# Fitting a helix and a sheet to a bacterial peptidase domain

The starting design is a 73-residue minibinder that lays a helix and part of a β-sheet against a bacterial peptidase A2 domain-containing protein.

Target sequence: MIFQYTRSPAFPKLRGGLPLIEITLCHQDRKRNVSALVDSGAAMSVLPYDIGVELGFAWNEQTVPVSVGGVLKNTPAYGVLVYGELASFPSVELVFAWVRQPSKDVRTILGQMNFFQHYKITFEGYDEIFEIVPRGTLHRHQ

Starting binder: GDKRLDEFLSIFKVFLRSKKLLKDKKIKEEEIDDKDYIVFKISIRNDQGRLYSMKMEFDKKTGKAKMRVDLFL

A model of the two together, with the target as the first chain:
Amino acid sequence: MIFQYTRSPAFPKLRGGLPLIEITLCHQDRKRNVSALVDSGAAMSVLPYDIGVELGFAWNEQTVPVSVGGVLKNTPAYGVLVYGELASFPSVELVFAWVRQPSKDVRTILGQMNFFQHYKITFEGYDEIFEIVPRGTLHRHQ
Amino acid sequence: GDKRLDEFLSIFKVFLRSKKLLKDKKIKEEEIDDKDYIVFKISIRNDQGRLYSMKMEFDKKTGKAKMRVDLFL
């Protein structure tokens, strides 16, 4: 499926957007649709604090701390499991670093481990498009 | 049972399933399960070195888990 980069609403004619997608995150019987950055430079997916609370996670019950690098290196985080529903693709189980920062300060990020392991992702920066194909449809002819 | 071990193993299982989708890549796995620790590491490599790795560790004596994911070495 082809997606377009998301440009700033303040400057809609200005080139240079971000590869954002709408993804529905699911935990147990709770769902939240979020705008997420598809980020090949992120080691792990990142889930903002308030979104994790809305999905039903309790911070004081988490037991798997995660080391997060970059600008979040001093931010407490826990590994959590969330199902991702993207477009009409089959649901996939994702690992997120659930961070102690709210969504107003940190973006939902889809990173290398393990989002990129489910999909083939091609970025066309000049054309401001990217393509996502489920890994299960990448069968070899052999 | 122990919620901490169960949660650790649940996350490990998800990474293990995701790894099956990459079986045609250069993948190295290391696993240790001894009296003190459970350690799991996946490294995915190209011809010039590792692209990224994940390490999970559970300390059986303290019941504490930790996880790290790195893009480069």
């Amino acid at each position: 499926m082809i997606f377009q980069y998301t440009r700033s609403p303040a400057f809609p004619k200005l080139r240079g957007g971000l590869p954002l997608i709408e993804i529905t995150l699911c935990h147990q019987d709770r769902k939240r649709n979020v705008s997420a950055l598809v980020d090949s430079g992120a080691a792990m997916s990142v889930l903002p604090y308030d979104i994790g609370v809305e999905l039903g996670f309790a911070w004081n019950e988490q037991t798997v701390p995660v080391s997060v690098g970059g600008v979040l290196k001093n931010t407490p985080a826990y590994g959590v499991l969330v199902y991702g529903e993207l477009a009409s693709f089959p649901s996939v189980e994702l690992v997120f670093a659930w961070v102690r920062q709210p969504s107003k300060d940190v973006r939902t990020i889809l990173g290398q481990m393990n989002f990129f392991q489910h999909y083939k992702i091609t970025f066309e920066g000049y054309d401001e498009i990217f393509e996502i194909v489920p890994r299960g449809t990448l069968h070899r002819h052999q | 049972g122990d919620k901490r071990l169960d949660e650790f193993l649940s996350i490990f299982k998800v990474f293990l399933r995701s790894k099956k989708l990459l079986k045609d890549k250069k993948i190295k796995e290391e696993e240790i399960d001894d009296k003190d620790y459970i350690v799991f590491k996946i490294s995915i490599r190209n011809d010039q070195g590792r692209l990224y790795s994940m390490k999970m560790e559970f300390d059986k004596k303290t019941g504490k888990a930790k996880m790290r994911v790195d893009l480069f070495l």

Along the binder's helix 1, Ile11, Val14 and Phe15 cover a hydrophobic patch that includes the target's Leu81, Val95 and Met113. The binder's strand 4 makes backbone hydrogen bonds to the target loop carrying Pro65 and Ser67, while strand 3 reaches the target's Gln112 and Met113.

Every structure and binding outcome described here is computed, not measured. Each round makes substitutions in the parent sequence, the best design so far, beginning with the starting binder.

## The sheet face

In round 1, the predicted affinity conferred by Met67Leu trails that of the parent sequence by a wide margin. The binder's Met67, on strand 4, rests against target Met44 and Val66 and supplies backbone bonds to Pro65 and Ser67. The variant has no reliable pose, so a poorer fit for branched leucine is only a guess.

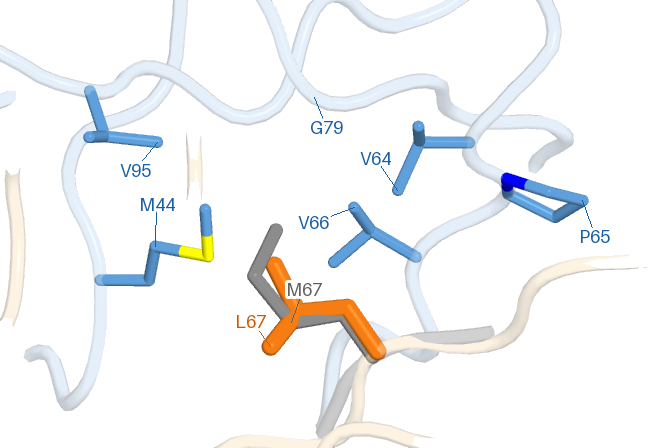
Met67Leu near target Met44, Val64 and Val66, with the old side chain gray, the new one orange and target residues blue. Here and below, any dashes link polar atoms that lie close in one sampled model; the discussion ignores those that don't recur across predictions.

In round 2, the Ala65Lys/Lys66Glu variant's modelled engagement with the target fades sharply. On strand 4, Ala65 sits against target Val64 and Lys66 only grazes Pro65. No dependable pose emerges. A long, charged lysine may not suit alanine's nonpolar niche, though the neighboring charge reversal could also contribute.

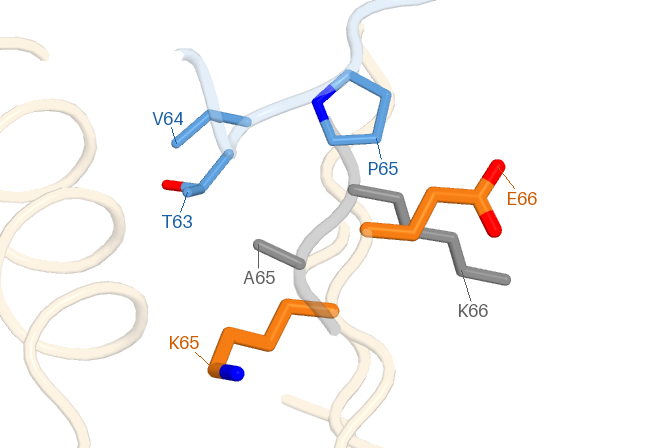
Ala65Lys/Lys66Glu beside target Thr63, Val64 and Pro65.

In round 3, the Tyr52His variant is predicted to bind less favorably than the parent sequence. Tyr52, on strand 3, leans on target Gln112 and Met113, whereas histidine holds no lasting contact. Its smaller, more polar ring probably covers this surface poorly.

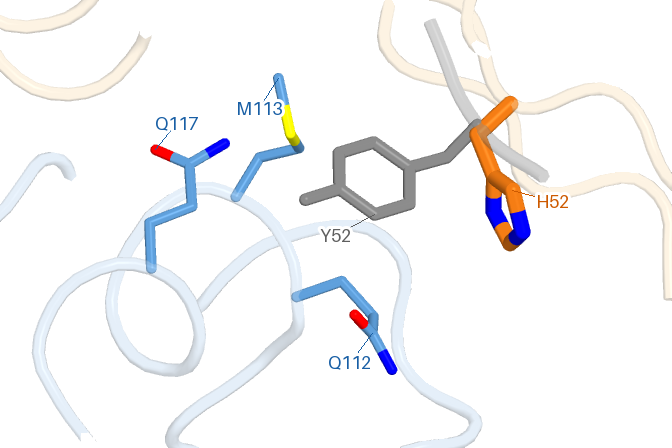
Tyr52His with target Gln112, Met113 and Gln117.

Round 4's Leu71Tyr variant is expected to show binding on par with the parent sequence. Leu71, on strand 4, touches target Gly41 and Ala43, and tyrosine keeps only Ala43. The site seems to accept a ring without rewarding it, and the parent stays.

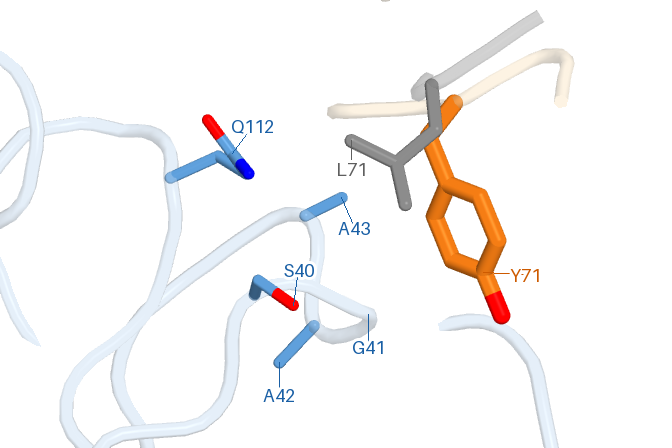
Leu71Tyr beside target Gly41, Ala43 and their neighbors.

The computed outcome for Val69Leu in round 5 is a large loss relative to the parent sequence. The binder's Val69 nestles among target Ala43, Met44 and Met113, but the leucine variant cannot be placed with confidence. Valine is compact and favors β-strands, so a longer side chain may crowd the site or unsettle strand 4.

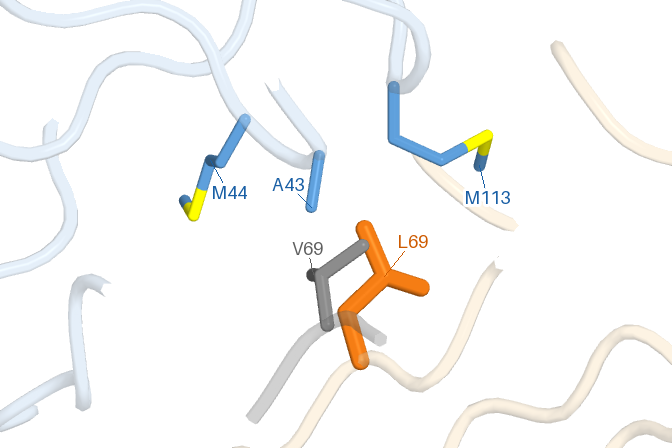
Val69Leu among target Ala43, Met44 and Met113.

## Helix 1 and strand 4 around target Val64

Round 6, Ser10Arg: no appreciable change in predicted binding. Ser10, on helix 1, hardly reaches target Leu81, while the longer arginine lies against it. Meanwhile, the binder's Glu7 loses its hydrogen bond to target Thr63. The two effects may cancel, and the substitution is not kept.

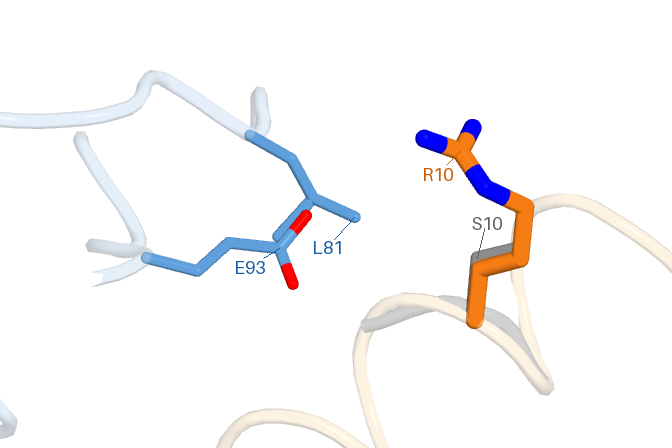
Ser10Arg near target Leu81 and Glu93.

In round 7, the modelled affinity conferred by Ala65Arg/Asp70Ser falls far below that of the parent sequence. Asp70, on strand 4, only brushes target Ala43, and the variant has no trustworthy pose. As in round 2, a large cation replaces the alanine facing target Val64. That suggests limited room, but neither round changes Ala65 alone.

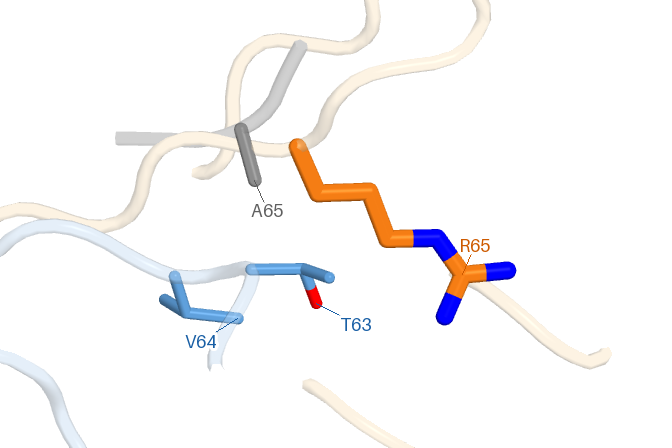
Ala65Arg near target Thr63 and Val64, with the variant laid onto the earlier design's pose.

In round 8, the Ile11Met/Met67Ile variant's predicted engagement with the target weakens. At binder position 11, methionine retains target Val64, Gly79 and Leu81 but lets go of Val95. At position 67, isoleucine keeps the backbone bonds and Val66 while trading Met44 for Val64. Both remain hydrophobic, so shape is the probable issue, at either site or both.

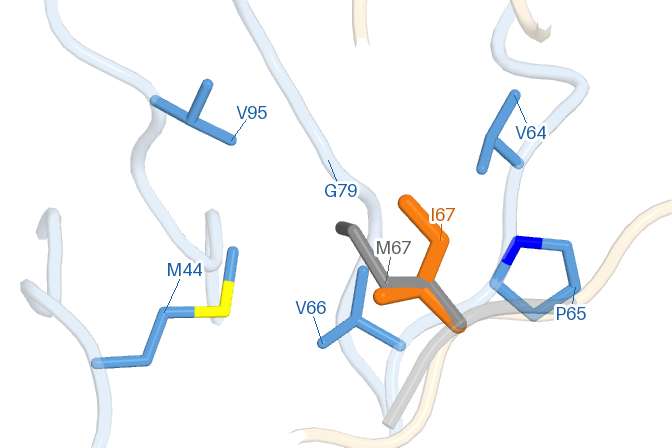
Met67Ile with target Met44, Val64, Pro65 and Val66.

In round 9, the Ile11Lys/Asp24Asn variant is computed to bind far less favorably than the parent sequence. Ile11 lies within the hydrophobic patch, whereas Asp24, in a binder loop, merely skims target Arg135. The variant finds no convincing pose. Burying lysine's charge is the likelier cost, although the pairing leaves that unproven.

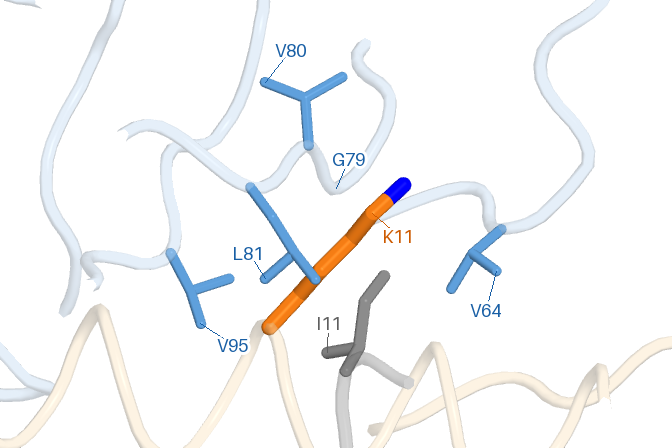
Ile11Lys among target Val64, Gly79, Leu81 and Val95, with the variant laid onto the earlier design's pose.

Round 10's Ala65Ser/Met67Phe variant is expected to bind much more weakly than the parent sequence. Its pose is unresolved. Serine brings a hydroxyl to the spot facing target Val64, and phenylalanine puts a rigid ring where flexible methionine meets Met44 and Val66. Either could disturb strand 4's fit against the target loop.

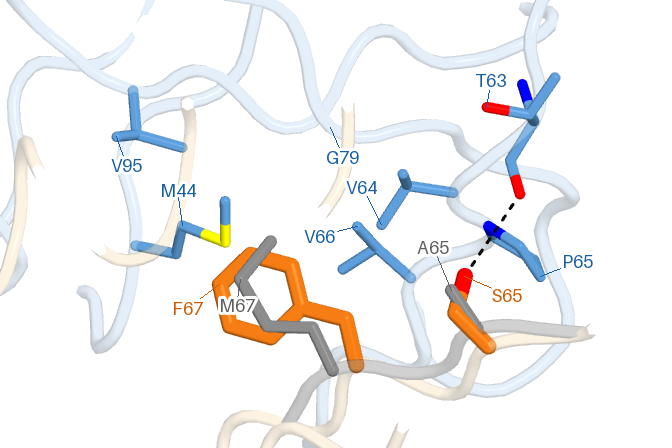
Ala65Ser/Met67Phe with target Met44 and the loop from Thr63 to Val66.

For Arg4Tyr in round 11, the predicted outcome against the parent sequence is a heavy loss. Arg4, early in helix 1, rests on target Thr63, and the tyrosine variant has no reliable placement. This modest contact does not explain so large an effect.

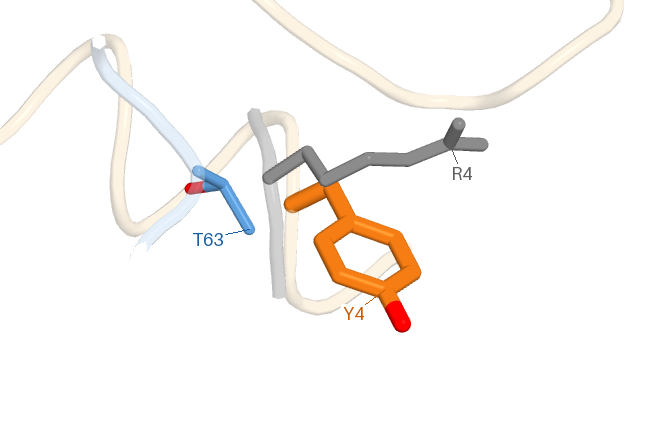
Arg4Tyr next to target Thr63.

Round 12, Met67Leu/Leu71Met: a worse binder, by prediction. Both new side chains keep their predecessors' contacts, and the binder's Val69 gains a backbone bond to target Ser67. On helix 1, however, Phe15 leaves target Asn114 and Ser18 loses its bond to His118. Leucine can evidently be accommodated at position 67, which cautions against reading round 1 as a simple clash. Still, every variant replacing Met67 fares worse.

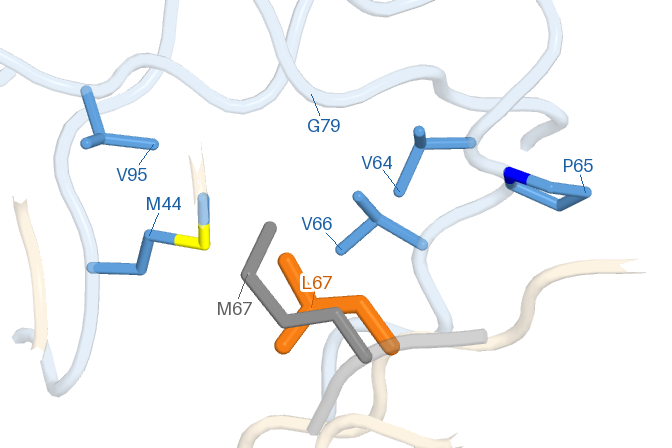
Met67Leu with target Met44, Pro65 and Val66.

## Around target Met113 and Gln117, and back along the helix

In round 13, the expected affinity conferred by Ser18His trails that of the parent sequence. Ser18, on helix 1, hydrogen-bonds to target Asn114 and His118. Histidine touches Asn114 and Gln117 but makes neither bond, while the binder's Phe15 and Leu21 lose Asn114 and His118, respectively. The bulkier ring may push this part of the helix away.

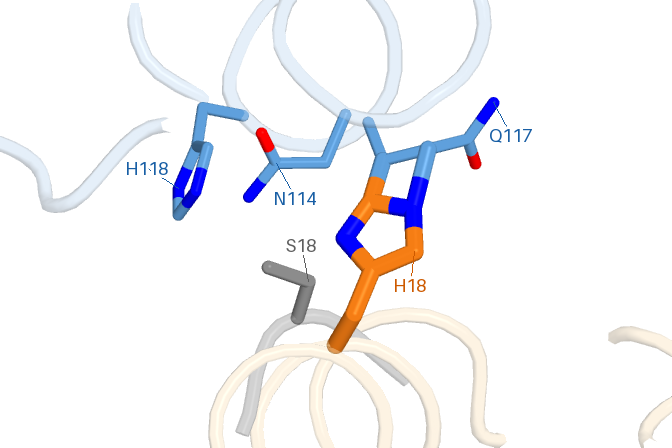
Ser18His facing target Asn114, Gln117 and His118.

In round 14, the Tyr52Lys variant's modelled engagement with the target fades. Lysine gives up tyrosine's hold on target Gln112 and Met113 and finds no stable substitute. The binder's Ile11 and Val14 also slip off target Val95, and Phe15 off Asn114. As with histidine, the result suggests a need for a broad, largely nonpolar ring.

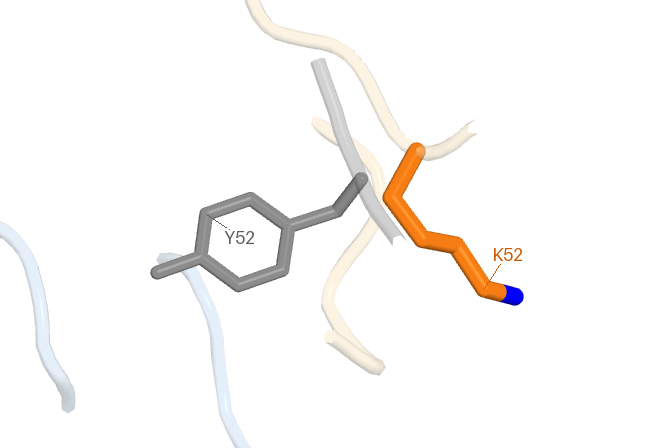
Tyr52Lys with the old binder laid onto the new pose, and no target residue close enough to draw.

In round 15, the Phe8Leu variant is predicted to bind much less favorably than the parent sequence. Phe8, on helix 1, scarcely touches target Val64, yet the leucine variant has no credible pose. Target contacts do not account for this; the ring may instead support the binder's own fold.

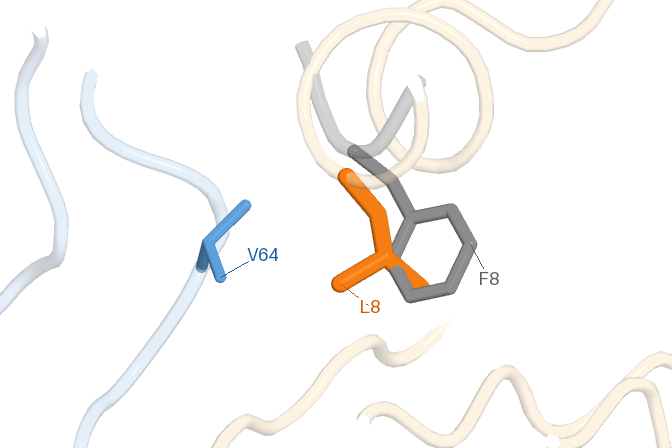
Phe8Leu near target Val64.

Round 16's Ser18Gly/Lys19Ala variant is expected to show stronger binding than the parent sequence, and it becomes the new parent. Glycine forfeits serine's hydrogen bonds, and alanine replaces a lysine with no lasting target contact. Each only grazes target Gln117. The binder's Val69 gains a backbone bond to target Ser67, while Phe15 loses Asn114.

Smaller side chains may let the binder settle more comfortably, though neither substitution can be credited alone. Since both glycine and histidine lose Ser18's bonds, bulk seems the better explanation for round 13.

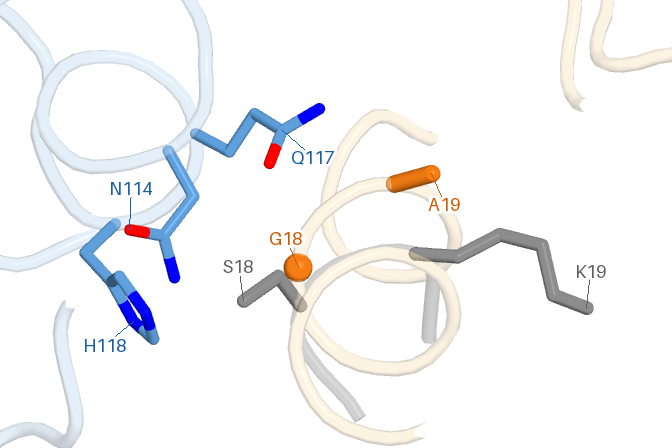
Ser18Gly/Lys19Ala opposite target Asn114, Gln117 and His118.

## The edge at target Thr63

The modelled outcome for Glu7Gln in round 17 is a gain over the parent sequence, and it is carried forward. Glu7, on helix 1, hydrogen-bonds to target Thr63. Glutamine keeps that bond, rests against Thr63 and adds bonds to the backbone of target Glu61 and Thr63, although the binder's Val69 loses its bond to Ser67. Unlike a carboxylate, an amide can donate hydrogen bonds as well as accept them, which plausibly suits this loop's exposed backbone.

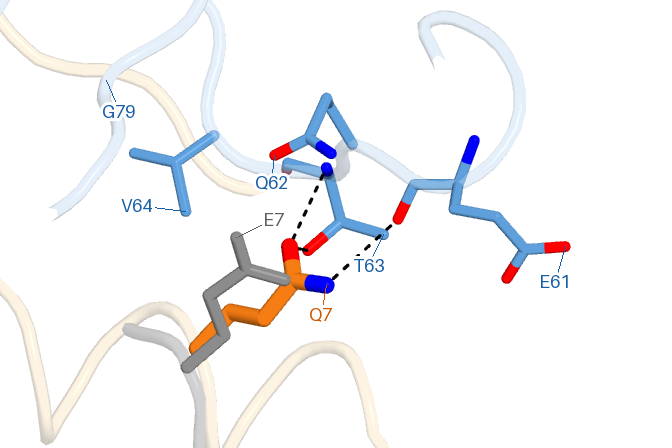
Glu7Gln beside target Glu61, Gln62 and Thr63.

Round 18, Arg4Asn/Tyr52Phe: a weaker predicted binder than the parent sequence. Asparagine still touches target Thr63, and phenylalanine still covers Gln112 and Met113, so the contacts do not explain the drop. Arginine's length or charge may matter, or tyrosine's hydroxyl, but this pair cannot separate them.

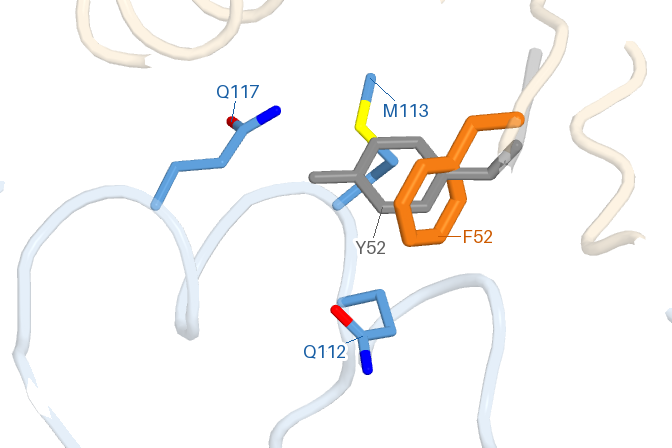
Tyr52Phe with target Gln112, Met113 and Gln117.

## What this target asks of a binder

The best design carries Glu7Gln/Ser18Gly/Lys19Ala. It has a confidently modelled interface and is predicted to bind far better than the starting design.

Final binder: GDKRLDQFLSIFKVFLRGAKLLKDKKIKEEEIDDKDYIVFKISIRNDQGRLYSMKMEFDKKTGKAKMRVDLFL

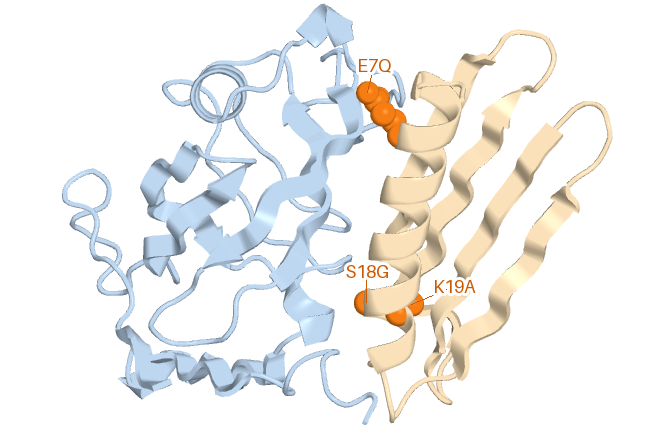
The final complex, with the target pale blue, the binder pale orange and side chains that differ from the start as orange spheres.

The predictions favor a closely fitted hydrophobic center. On the binder, that means Ile11, Val14 and Phe15 over the patch around target Leu81 and Val95, and Tyr52 and Met54 against target Met113. Strand 4 does best with small Ala65, flexible Met67 and compact Val69, with its backbone bonded to target Pro65 and Ser67.

At the edges, the models favor an amide at binder position 7 for the target's Glu61–Thr63 loop, and small residues together at positions 18 and 19. Arg4 and Phe8 are worth keeping despite their slim contacts. Arg17 retains its salt bridge to target Glu93, though it is never varied. Binder positions 10 and 71 each tolerate a larger residue without benefit.

The predictions argue against histidine at binder position 18, histidine or lysine at 52 and, less certainly, charge at 11 or 65. Even conservative hydrophobic swaps at 8, 67 and 69 are disfavored.